The nanobody covered a patch near the N-terminus of dethiobiotin synthetase from an unclassified Picosynechococcus, together with the end of a later helix and the loop that follows it. This surface combined aromatic and aliphatic side chains, exposed backbone and several acidic groups.

Target sequence, possibly one domain of the protein: MDYKTAYQYLSSQSSLSDRRSFLALLEQRQAPIPGQVTNILLTLKAIYQHVEGLDSIDRGLAQMLFRLAYDSRQYYEAGKREGANWPPLLNEDLSRIAQGVNNILSNQWLDA

Starting nanobody (VHH) sequence: QVQLVESGGGLVQPGGSLRLSCAASGSTSNIHLMGWYRQAPGEQRESVASMNRRGRAYYADSVKGRFTISRDNAKNTVALQMNSLKPEDTAVYYCHALDYDYGTLDEYWGQGTQVTVSS

The two are predicted to dock like this:
Amino acid sequence: MDYKTAYQYLSSQSSLSDRRSFLALLEQRQAPIPGQVTNILLTLKAIYQHVEGLDSIDRGLAQMLFRLAYDSRQYYEAGKREGANWPPLLNEDLSRIAQGVNNILSNQWLDA
Amino acid sequence: QVQLVESGGGLVQPGGSLRLSCAASGSTSNIHLMGWYRQAPGEQRESVASMNRRGRAYYADSVKGRFTISRDNAKNTVALQMNSLKPEDTAVYYCHALDYDYGTLDEYWGQGTQVTVSS
């Protein structure tokens, strides 16, 4: 996966204006579409492989990573308090996404 | 601006070897990553191998142990030694570079070189 494709995919899945994006679905208390989590995880690894060894990243990428790791968890926890019908594995999937974000920002790839 | 020129493609029998080479020219002082992608007819372009400026290499699982990437930072060249070639390695191979400039990454692509593995 080239860098432009990976960047555009993270942008699309972290956008609240796209109501079928990963983040927008969680904000609406809806389960992710099949394959979204897997594709996000693969894309995070591709981003890591492209930016490993740099001492900075652009603000747009930083914002997308923050939304995927932090805002997604906030929507999940709020939905859990509201009684949303979350998929059983979503909690662990969010932890894997957060680990991928931390791996990129720490410049070190560790499996969750 | 970066321009990439590939060489070394061709026709080879199964089990054979080829060496691809790519030279970058232009504003090359900030090239972070150099590598190779390939595209077979009717398929999406896929990553084959890459190497960053610090020498860290990444390989696709399908080529690991058979292909070796090397890079000369002083000359801004990248090479791909392809051993034990299989018919499924038949594709157009593209040189790829990722330039880093003040927090912005720009991608550059070569024109491609054909590799054909056939009896």
């Amino acid at each position: 996966m080239d860098y432009k494709t990976a960047y555009q995919y993270l942008s699309s899945q972290s956008s609240l204006s796209d109501r079928r994006s990963f983040l927008a679905l969680l904000e609406q208390r809806q389960a992710p579409i099949p394959g979204q989590v897997t594709n996000i995880l693969l894309t995070l690894k591709a981003i890591y492989q492209h930016v490993e060894g740099l001492d900075s990243i652009d603000r747009g990428l930083a914002q997308m990573l923050f939304r995927l790791a932090y805002d997604s968890r906030q929507y999940y926890e709020a939905g859990k308090r509201e009684g949303a019908n979350w998929p059983p594995l979503l909690n662990e999937d969010l932890s894997r996404i957060a680990q991928g974000v931390n791996n990129i920002l720490s410049n070190q790839w560790l499996d969750a | 601006q970066v321009q990439l020129v590939e060489s070394g493609g061709g026709l080879v029998q199964p089990g054979g070897s080829l060496r691809l080479s790519c030279a970058a020219s232009g504003s090359t002082s900030n090239i972070h990553l150099m590598g190779w992608y390939r595209q077979a007819p009717g398929e999406q372009r896929e990553s084959v191998a890459s190497m960053n400026r610090r020498g860290r290499a990444y390989y696709a699982d399908s080529v690991k142990g058979r292909f070796t990437i090397s890079r000369d930072n002083a000359k801004n060249t990248v090479a791909l030694q392809m051993n034990s070639l299989k018919p499924e390695d038949t594709a157009v191979y593209y040189c790829h570079a990722l330039d880093y400039d003040y927090g912005t990454l720009d991608e550059y692509w070569g024109q491609g070189t054909q590799v054909t593995v056939s009896s």

Residues were numbered sequentially along each chain, with no antibody numbering scheme. All structures and changes in binding were computed, and none was measured in the laboratory.

In the starting model, the binder's CDR1 lay against the target's His50 and the loop from Glu52 to Leu54, while CDR2 reached target Gln49, Glu52 and Gly53. CDR3 ran from target Asp2, Tyr3 and Lys4 across to Ser56 and Asp58. Framework residues Tyr37 and Trp109 met the target's N-terminus. Each trial modified the baseline, meaning the best design up to that point.

Trial 1 introduced N52H + L98T + E107R. Binder Asn52 in CDR2 grazed target Glu52, and Leu98 in CDR3 rested on target Tyr3 and His50. Glu107, also in CDR3, lay against target Asp2 and Tyr3 and hydrogen-bonded to the backbone of Tyr3 and Lys4. The predicted outcome was a large loss of affinity, and the baseline was kept. The variant could not be placed reliably on the target. Arginine might have seemed a good partner for target Asp2, but it cannot accept hydrogen bonds from backbone amides as a carboxylate can. That was a plausible cause, although the other substitutions could have contributed.

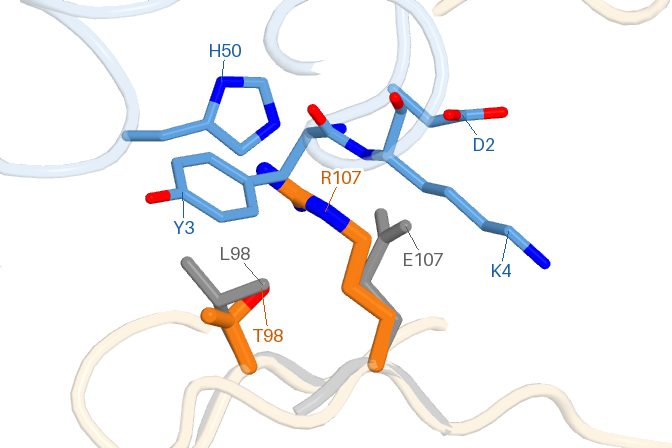
E107R and L98T near target Asp2, Tyr3, Lys4 and His50, with the variant overlaid on the earlier design's pose (old side chains gray, new ones orange, target residues blue). Here and below, any dashes link polar atoms that lie close in one sampled model; the discussion ignores those that don't recur across predictions.

Trial 2 altered the binder by Y100E. Tyr100 in CDR3 had leaned on target Leu54 and formed a hydrogen bond with Ser56. The predicted grip on the target tightened greatly, and the variant became the baseline. Glu100 kept the contact with target Leu54, presumably through its methylene groups, and gave up the bond to Ser56. The ring and its hydrogen bond were evidently dispensable, but the contacts did not explain the gain.

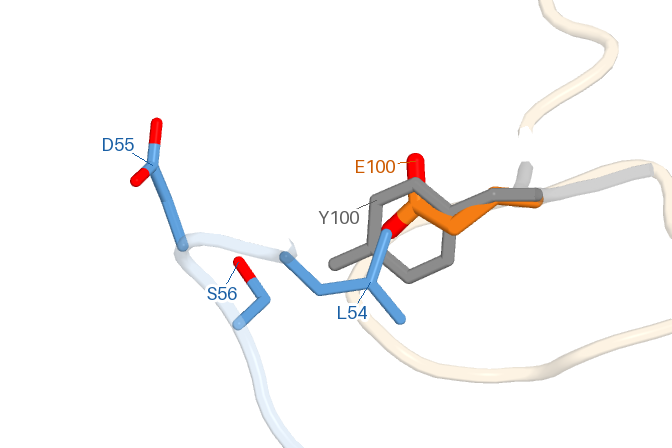
Y100E beside target Leu54, Asp55 and Ser56.

Trial 3 combined R53K + Y102R + T104I. Binder Arg53 in CDR2 had no consistent partner. In CDR3, Tyr102 brushed target Ser56 and Ile57, and Thr104 hydrogen-bonded to target Asp58. The variant's computed affinity came out about even with the baseline, which was retained. Lys53 remained free, while Arg102 and Ile104 made only marginal contact with target Ser56 and Asp58, respectively. The backbone of binder Gly103 gained hydrogen bonds to those same residues, perhaps offsetting the loss of the threonine hydroxyl.

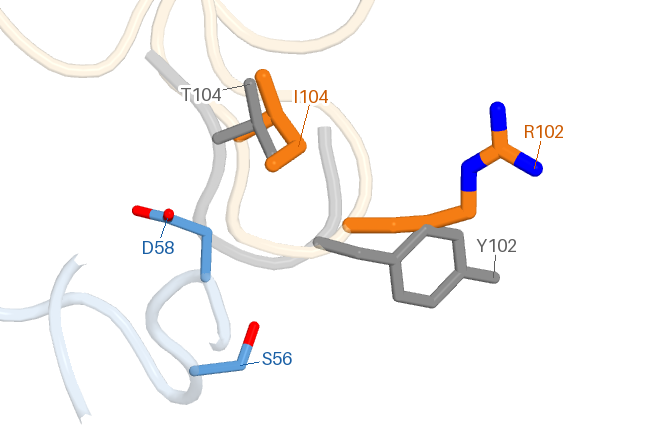
T104I and Y102R with target Ser56 and Asp58.

Trial 4 paired the same CDR3 substitutions with a different third, giving L98A + Y102R + T104I. Binder Leu98 had sat against target Tyr3 and His50, with Tyr102 near target Ser56 and Thr104 bonded to Asp58. The model indicated a stronger interface, and all three substitutions were carried forward. Ala98 had no steady contact, Arg102 skimmed target Ser56, and Ile104 settled against Asp58. Binder Leu105 moved from target Leu54 onto His50, and binder Asn52 gained a hydrogen bond to target Glu52 as Arg56 lost its salt bridge there. Comparison with trial 3 pointed toward L98A, which may have made room for Leu105, but it was never tested alone.

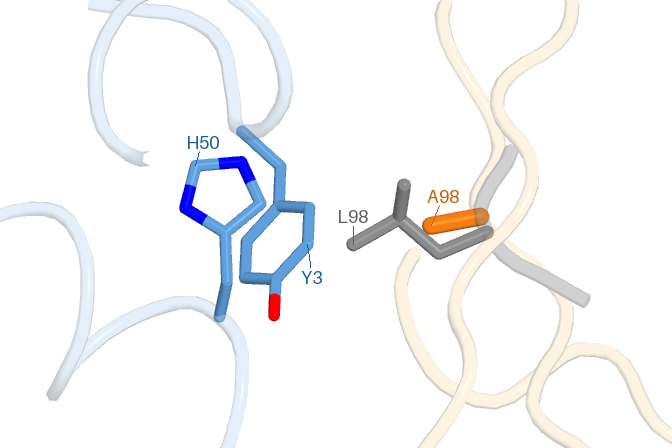
L98A next to target Tyr3 and His50.

Trial 5 tested H32Y + Y58F + E100F. Binder His32 in CDR1 hydrogen-bonded to the backbone of target His50 and Glu52 and touched Leu54. Tyr58 in CDR2 lay on target Tyr48 and Gln49, and Glu100 on target Leu54. With these substitutions in place, the binder was predicted to fall far short of the baseline, and none was adopted. No dependable pose emerged. Larger rings at positions 32 and 100 may have crowded target Leu54, and tyrosine could probably not reproduce the histidine's backbone bonds.

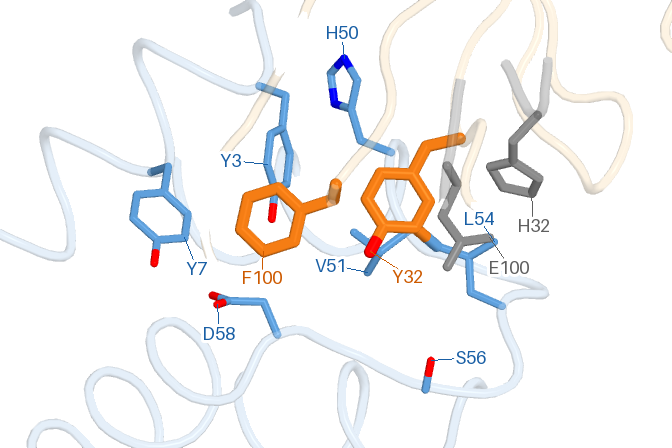
H32Y and E100F among target Tyr3, Tyr7, His50, Val51, Leu54, Ser56 and Asp58.

Trial 6 made the single substitution L33G, removing a CDR1 side chain that rested on target His50. The predicted outcome was essentially no change in affinity, so the baseline stood. Gly33 made no lasting contact, and binder Glu107 came against target Asp2. The leucine probably contributed little, since binder Tyr37 and Leu105 also engaged target His50.

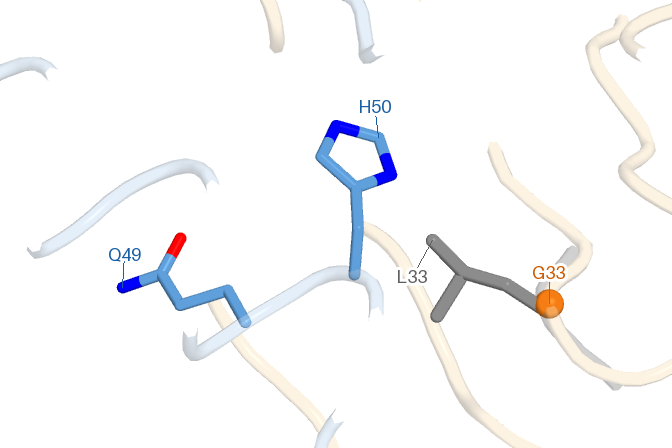
L33G near target Gln49 and His50.

Trial 7 altered the binder by R53K + E107D. Binder Arg53 was free of the target, whereas Glu107 touched target Tyr3 and bonded to the backbone of Tyr3 and Lys4, close to the like charge of Asp2. The modelled grip loosened sharply, and the variant was dropped. Lys53 again found no partner. Asp107 kept the backbone bonds and also lay against target Asp2, so no missing contact explained the loss. Because R53K had been tolerated within trial 3, suspicion fell on the aspartate, whose shorter reach may have made those bonds or the nearby charge harder to accommodate.

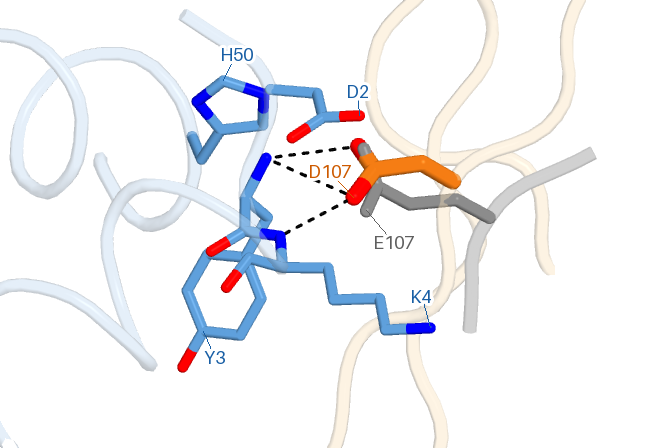
E107D with target Asp2, Tyr3, Lys4 and His50.

Trial 8 combined L33K + E107D, replacing the binder leucine on target His50 and the glutamate at the backbone of target Tyr3 and Lys4. Predicted affinity came out far behind the baseline, which remained in place. The variant had no reliable docking position. This fitted a cost for Asp107, though a charged lysine beside target His50 might have added to it.

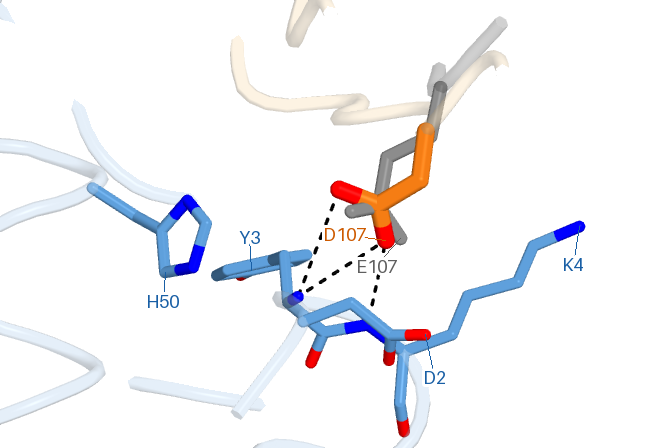
E107D beside target Asp2, Tyr3, Lys4 and His50.

Trial 9 examined G103V alone. Binder Gly103 in CDR3 lightly touched target Tyr3, Ser56, Ile57 and Asp58. According to the model, the interface was severely weakened, and glycine was kept. No well-defined complex was obtained. The loop probably passed too close to the target to admit a side chain, or needed a backbone conformation that favors glycine.

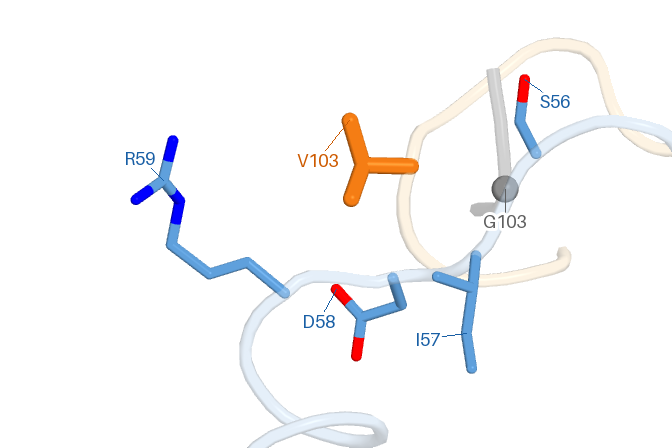
G103V near target Ser56, Ile57, Asp58 and Arg59, with the variant overlaid on the earlier design's pose.

Trial 10 introduced R102L + L105Y into CDR3. Binder Arg102 just reached target Ser56, while Leu105 nestled among target Tyr3, His50 and Val51. So modified, the binder was predicted to underperform the baseline by a wide margin and was set aside. Leu102 stayed peripheral. Tyr105 touched target Tyr3, His50 and Leu54 and hydrogen-bonded to His50, but no longer reached Val51. Binder Asn52 lost its bond to the backbone of target Glu52, and Ile104 left target Asp58. The larger ring may have won its contacts by displacing other parts of the interface.

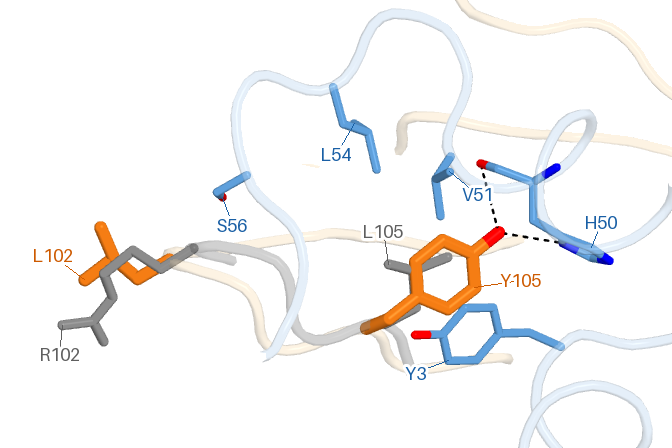
L105Y and R102L with target Tyr3, His50, Val51, Leu54 and Ser56.

Trial 11 tested R102G, removing a binder side chain that only grazed target Ser56. The predicted outcome was no appreciable change in affinity, and Arg102 was retained. Gly102 brushed target Ser56 and Ile57, and binder Glu107 gained contact with target Asp2. Position 102 therefore seemed to contribute little, which made L105Y the likelier cause of the preceding loss.

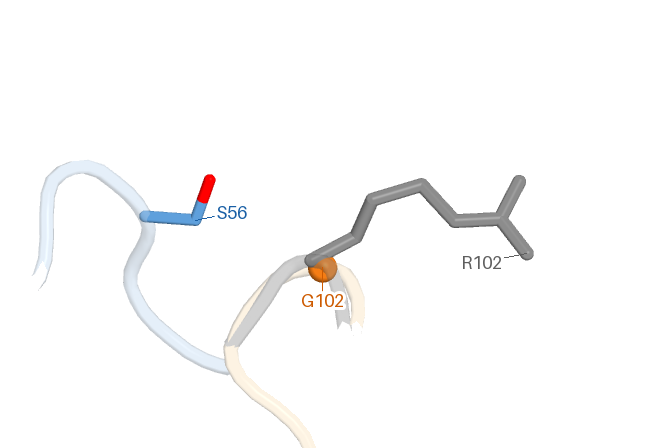
R102G near target Ser56.

Trial 12 altered CDR3 by E100Q + D106E + E107D. Binder Glu100 lay on target Leu54, Asp106 had no regular partner, and Glu107 held the backbone of target Tyr3 and Lys4. The predicted grip became much looser, and the baseline was unchanged. The model settled on no trustworthy pose. Asp107 was again present, so the result could not establish whether position 100 needed its charge.

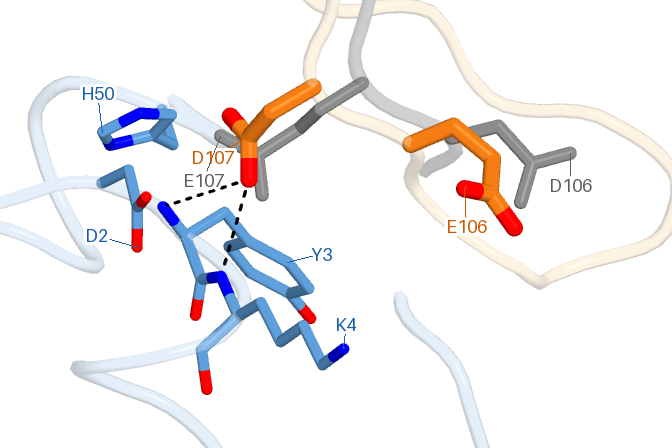
E107D and D106E with target Asp2, Tyr3, Lys4 and His50.

Trial 13 combined G103L + L105Y. Binder Gly103 skirted target Tyr3 and the loop from Ser56 to Asp58, and Leu105 contacted target Tyr3, His50 and Val51. The variant's computed affinity came out well behind the baseline, and it was discarded. Leu103 made no steady contact, while Tyr105 lay against target Tyr3 and Leu54 and hydrogen-bonded to His50. As in trial 10, binder Asn52 lost its bond to the backbone of target Glu52, and Ile104 lost target Asp58. Binder Arg54 also stopped resting on target Gly53. The recurring losses suggested that tyrosine was too bulky, though Leu103 could also have been harmful.

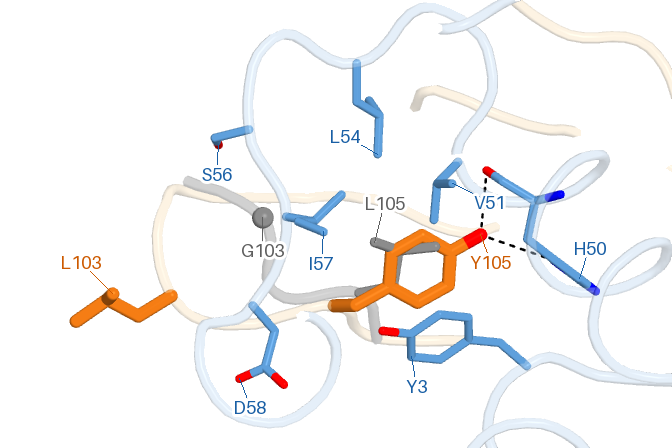
L105Y and G103L among target Tyr3, His50, Val51, Leu54, Ser56, Ile57 and Asp58.

Trial 14 tested L33V + Y58V + R102G. Binder Leu33 touched target His50, Tyr58 covered target Tyr48 and Gln49, and Arg102 skimmed target Ser56. The model indicated a much weaker interface, and the baseline was kept. Positions 33 and 102 preserved their contacts, but Val58 reached only target Gln49. Binder Tyr37 lost its bond to the backbone of target Met1, although Arg56 regained its salt bridge with target Glu52. Since positions 33 and 102 had each tolerated glycine, removal of the ring from target Tyr48 was the most likely cause.

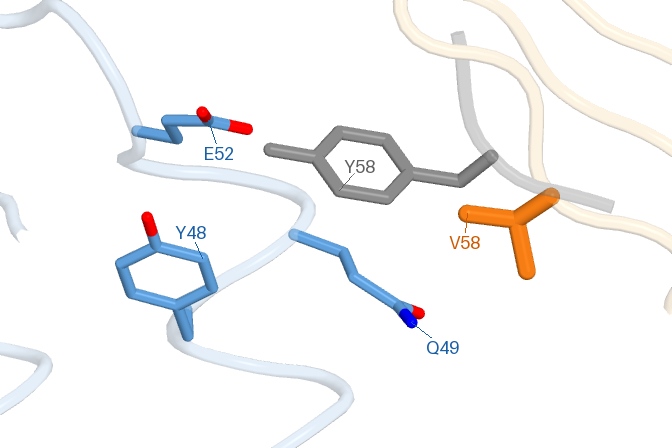
Y58V beside target Tyr48, Gln49 and Glu52.

Trial 15 introduced L33R + G103K + E107D. The original binder residues lay at target His50, along target Ser56 to Asp58, and at the backbone of target Tyr3 and Lys4, respectively. With these substitutions, the binder was expected to bind far less well than the baseline, and they were not adopted. No credible pose was found. Either the side chain at 103 or the shortened acid at 107 might have sufficed, leaving the effect of Arg33 unknown.

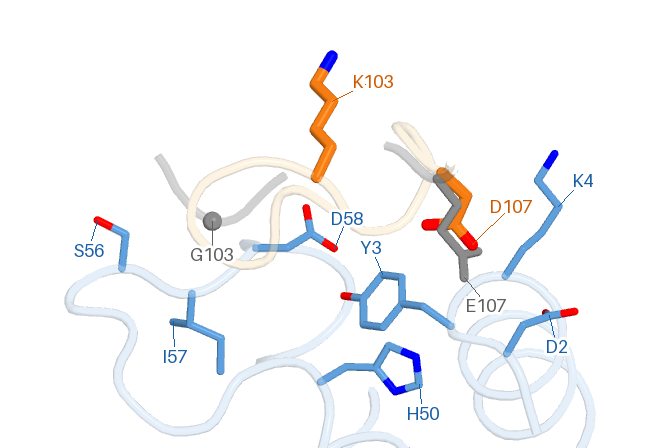
E107D and G103K near target Asp2, Tyr3, Lys4, His50, Ser56, Ile57 and Asp58, with the variant overlaid on the earlier design's pose.

Trial 16 combined Y58F + D99S. Binder Tyr58 rested on target Tyr48 and Gln49, and Asp99 in CDR3 had no consistent contact. The predicted outcome was a gain of affinity, and the variant became the baseline. Phe58 kept both contacts and added target Glu52, while Ser99 remained free. Binder Arg56 recovered its salt bridge with target Glu52, and Glu107 came against target Asp2. The ring apparently sufficed without its hydroxyl, suggesting that trial 5 had suffered from its other substitutions. Removing a negative charge near an acidic target may also have helped, and the two effects could not be separated.

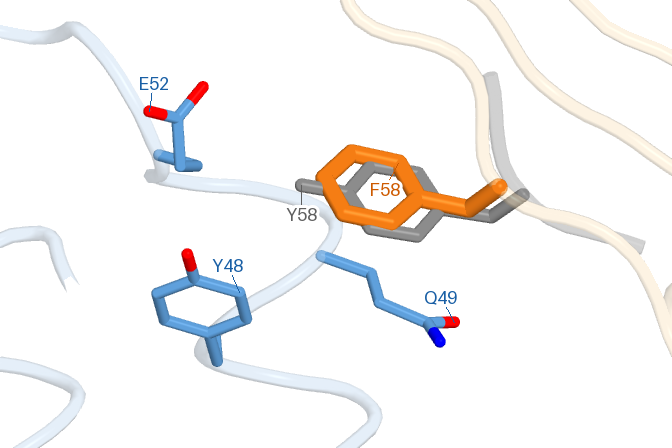
Y58F with target Tyr48, Gln49 and Glu52.

This variant was the best design overall. It carried Y58F + L98A + D99S + Y100E + Y102R + T104I, had a confidently modelled interface, and was predicted to bind far better than the starting nanobody.

Final sequence: QVQLVESGGGLVQPGGSLRLSCAASGSTSNIHLMGWYRQAPGEQRESVASMNRRGRAFYADSVKGRFTISRDNAKNTVALQMNSLKPEDTAVYYCHAASEDRGILDEYWGQGTQVTVSS

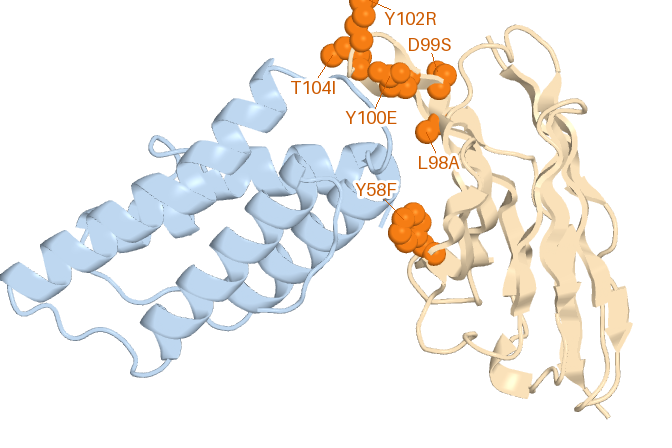
The final complex, with the target in pale blue, the binder in pale orange and the side chains that differ from the start as orange spheres.

Taken together, the predictions favored a binder with glutamate at 107 to meet the backbone of target Tyr3 and Lys4, leucine at 105 against target Tyr3, His50 and Val51, and an aromatic ring at 58 over target Tyr48 and Gln49. Along the target loop, they favored glycine at 103 and glutamate over tyrosine at 100, the clearest single gain. Alanine at 98, serine at 99 and isoleucine at 104 were favored only in combination with other substitutions. Binder His32, Asn52, Arg54 and Arg56 supplied hydrogen bonds and salt bridges from target Glu52 to Asp55, and Tyr37 and Trp109 covered the target's N-terminus, although none was varied alone. Positions 33 and 102 could lose their side chains at little predicted cost. The predictions argued against a side chain at 103 and, less directly, against aspartate or arginine at 107, tyrosine at 105, valine at 58 and added aromatic bulk at 32 and 100.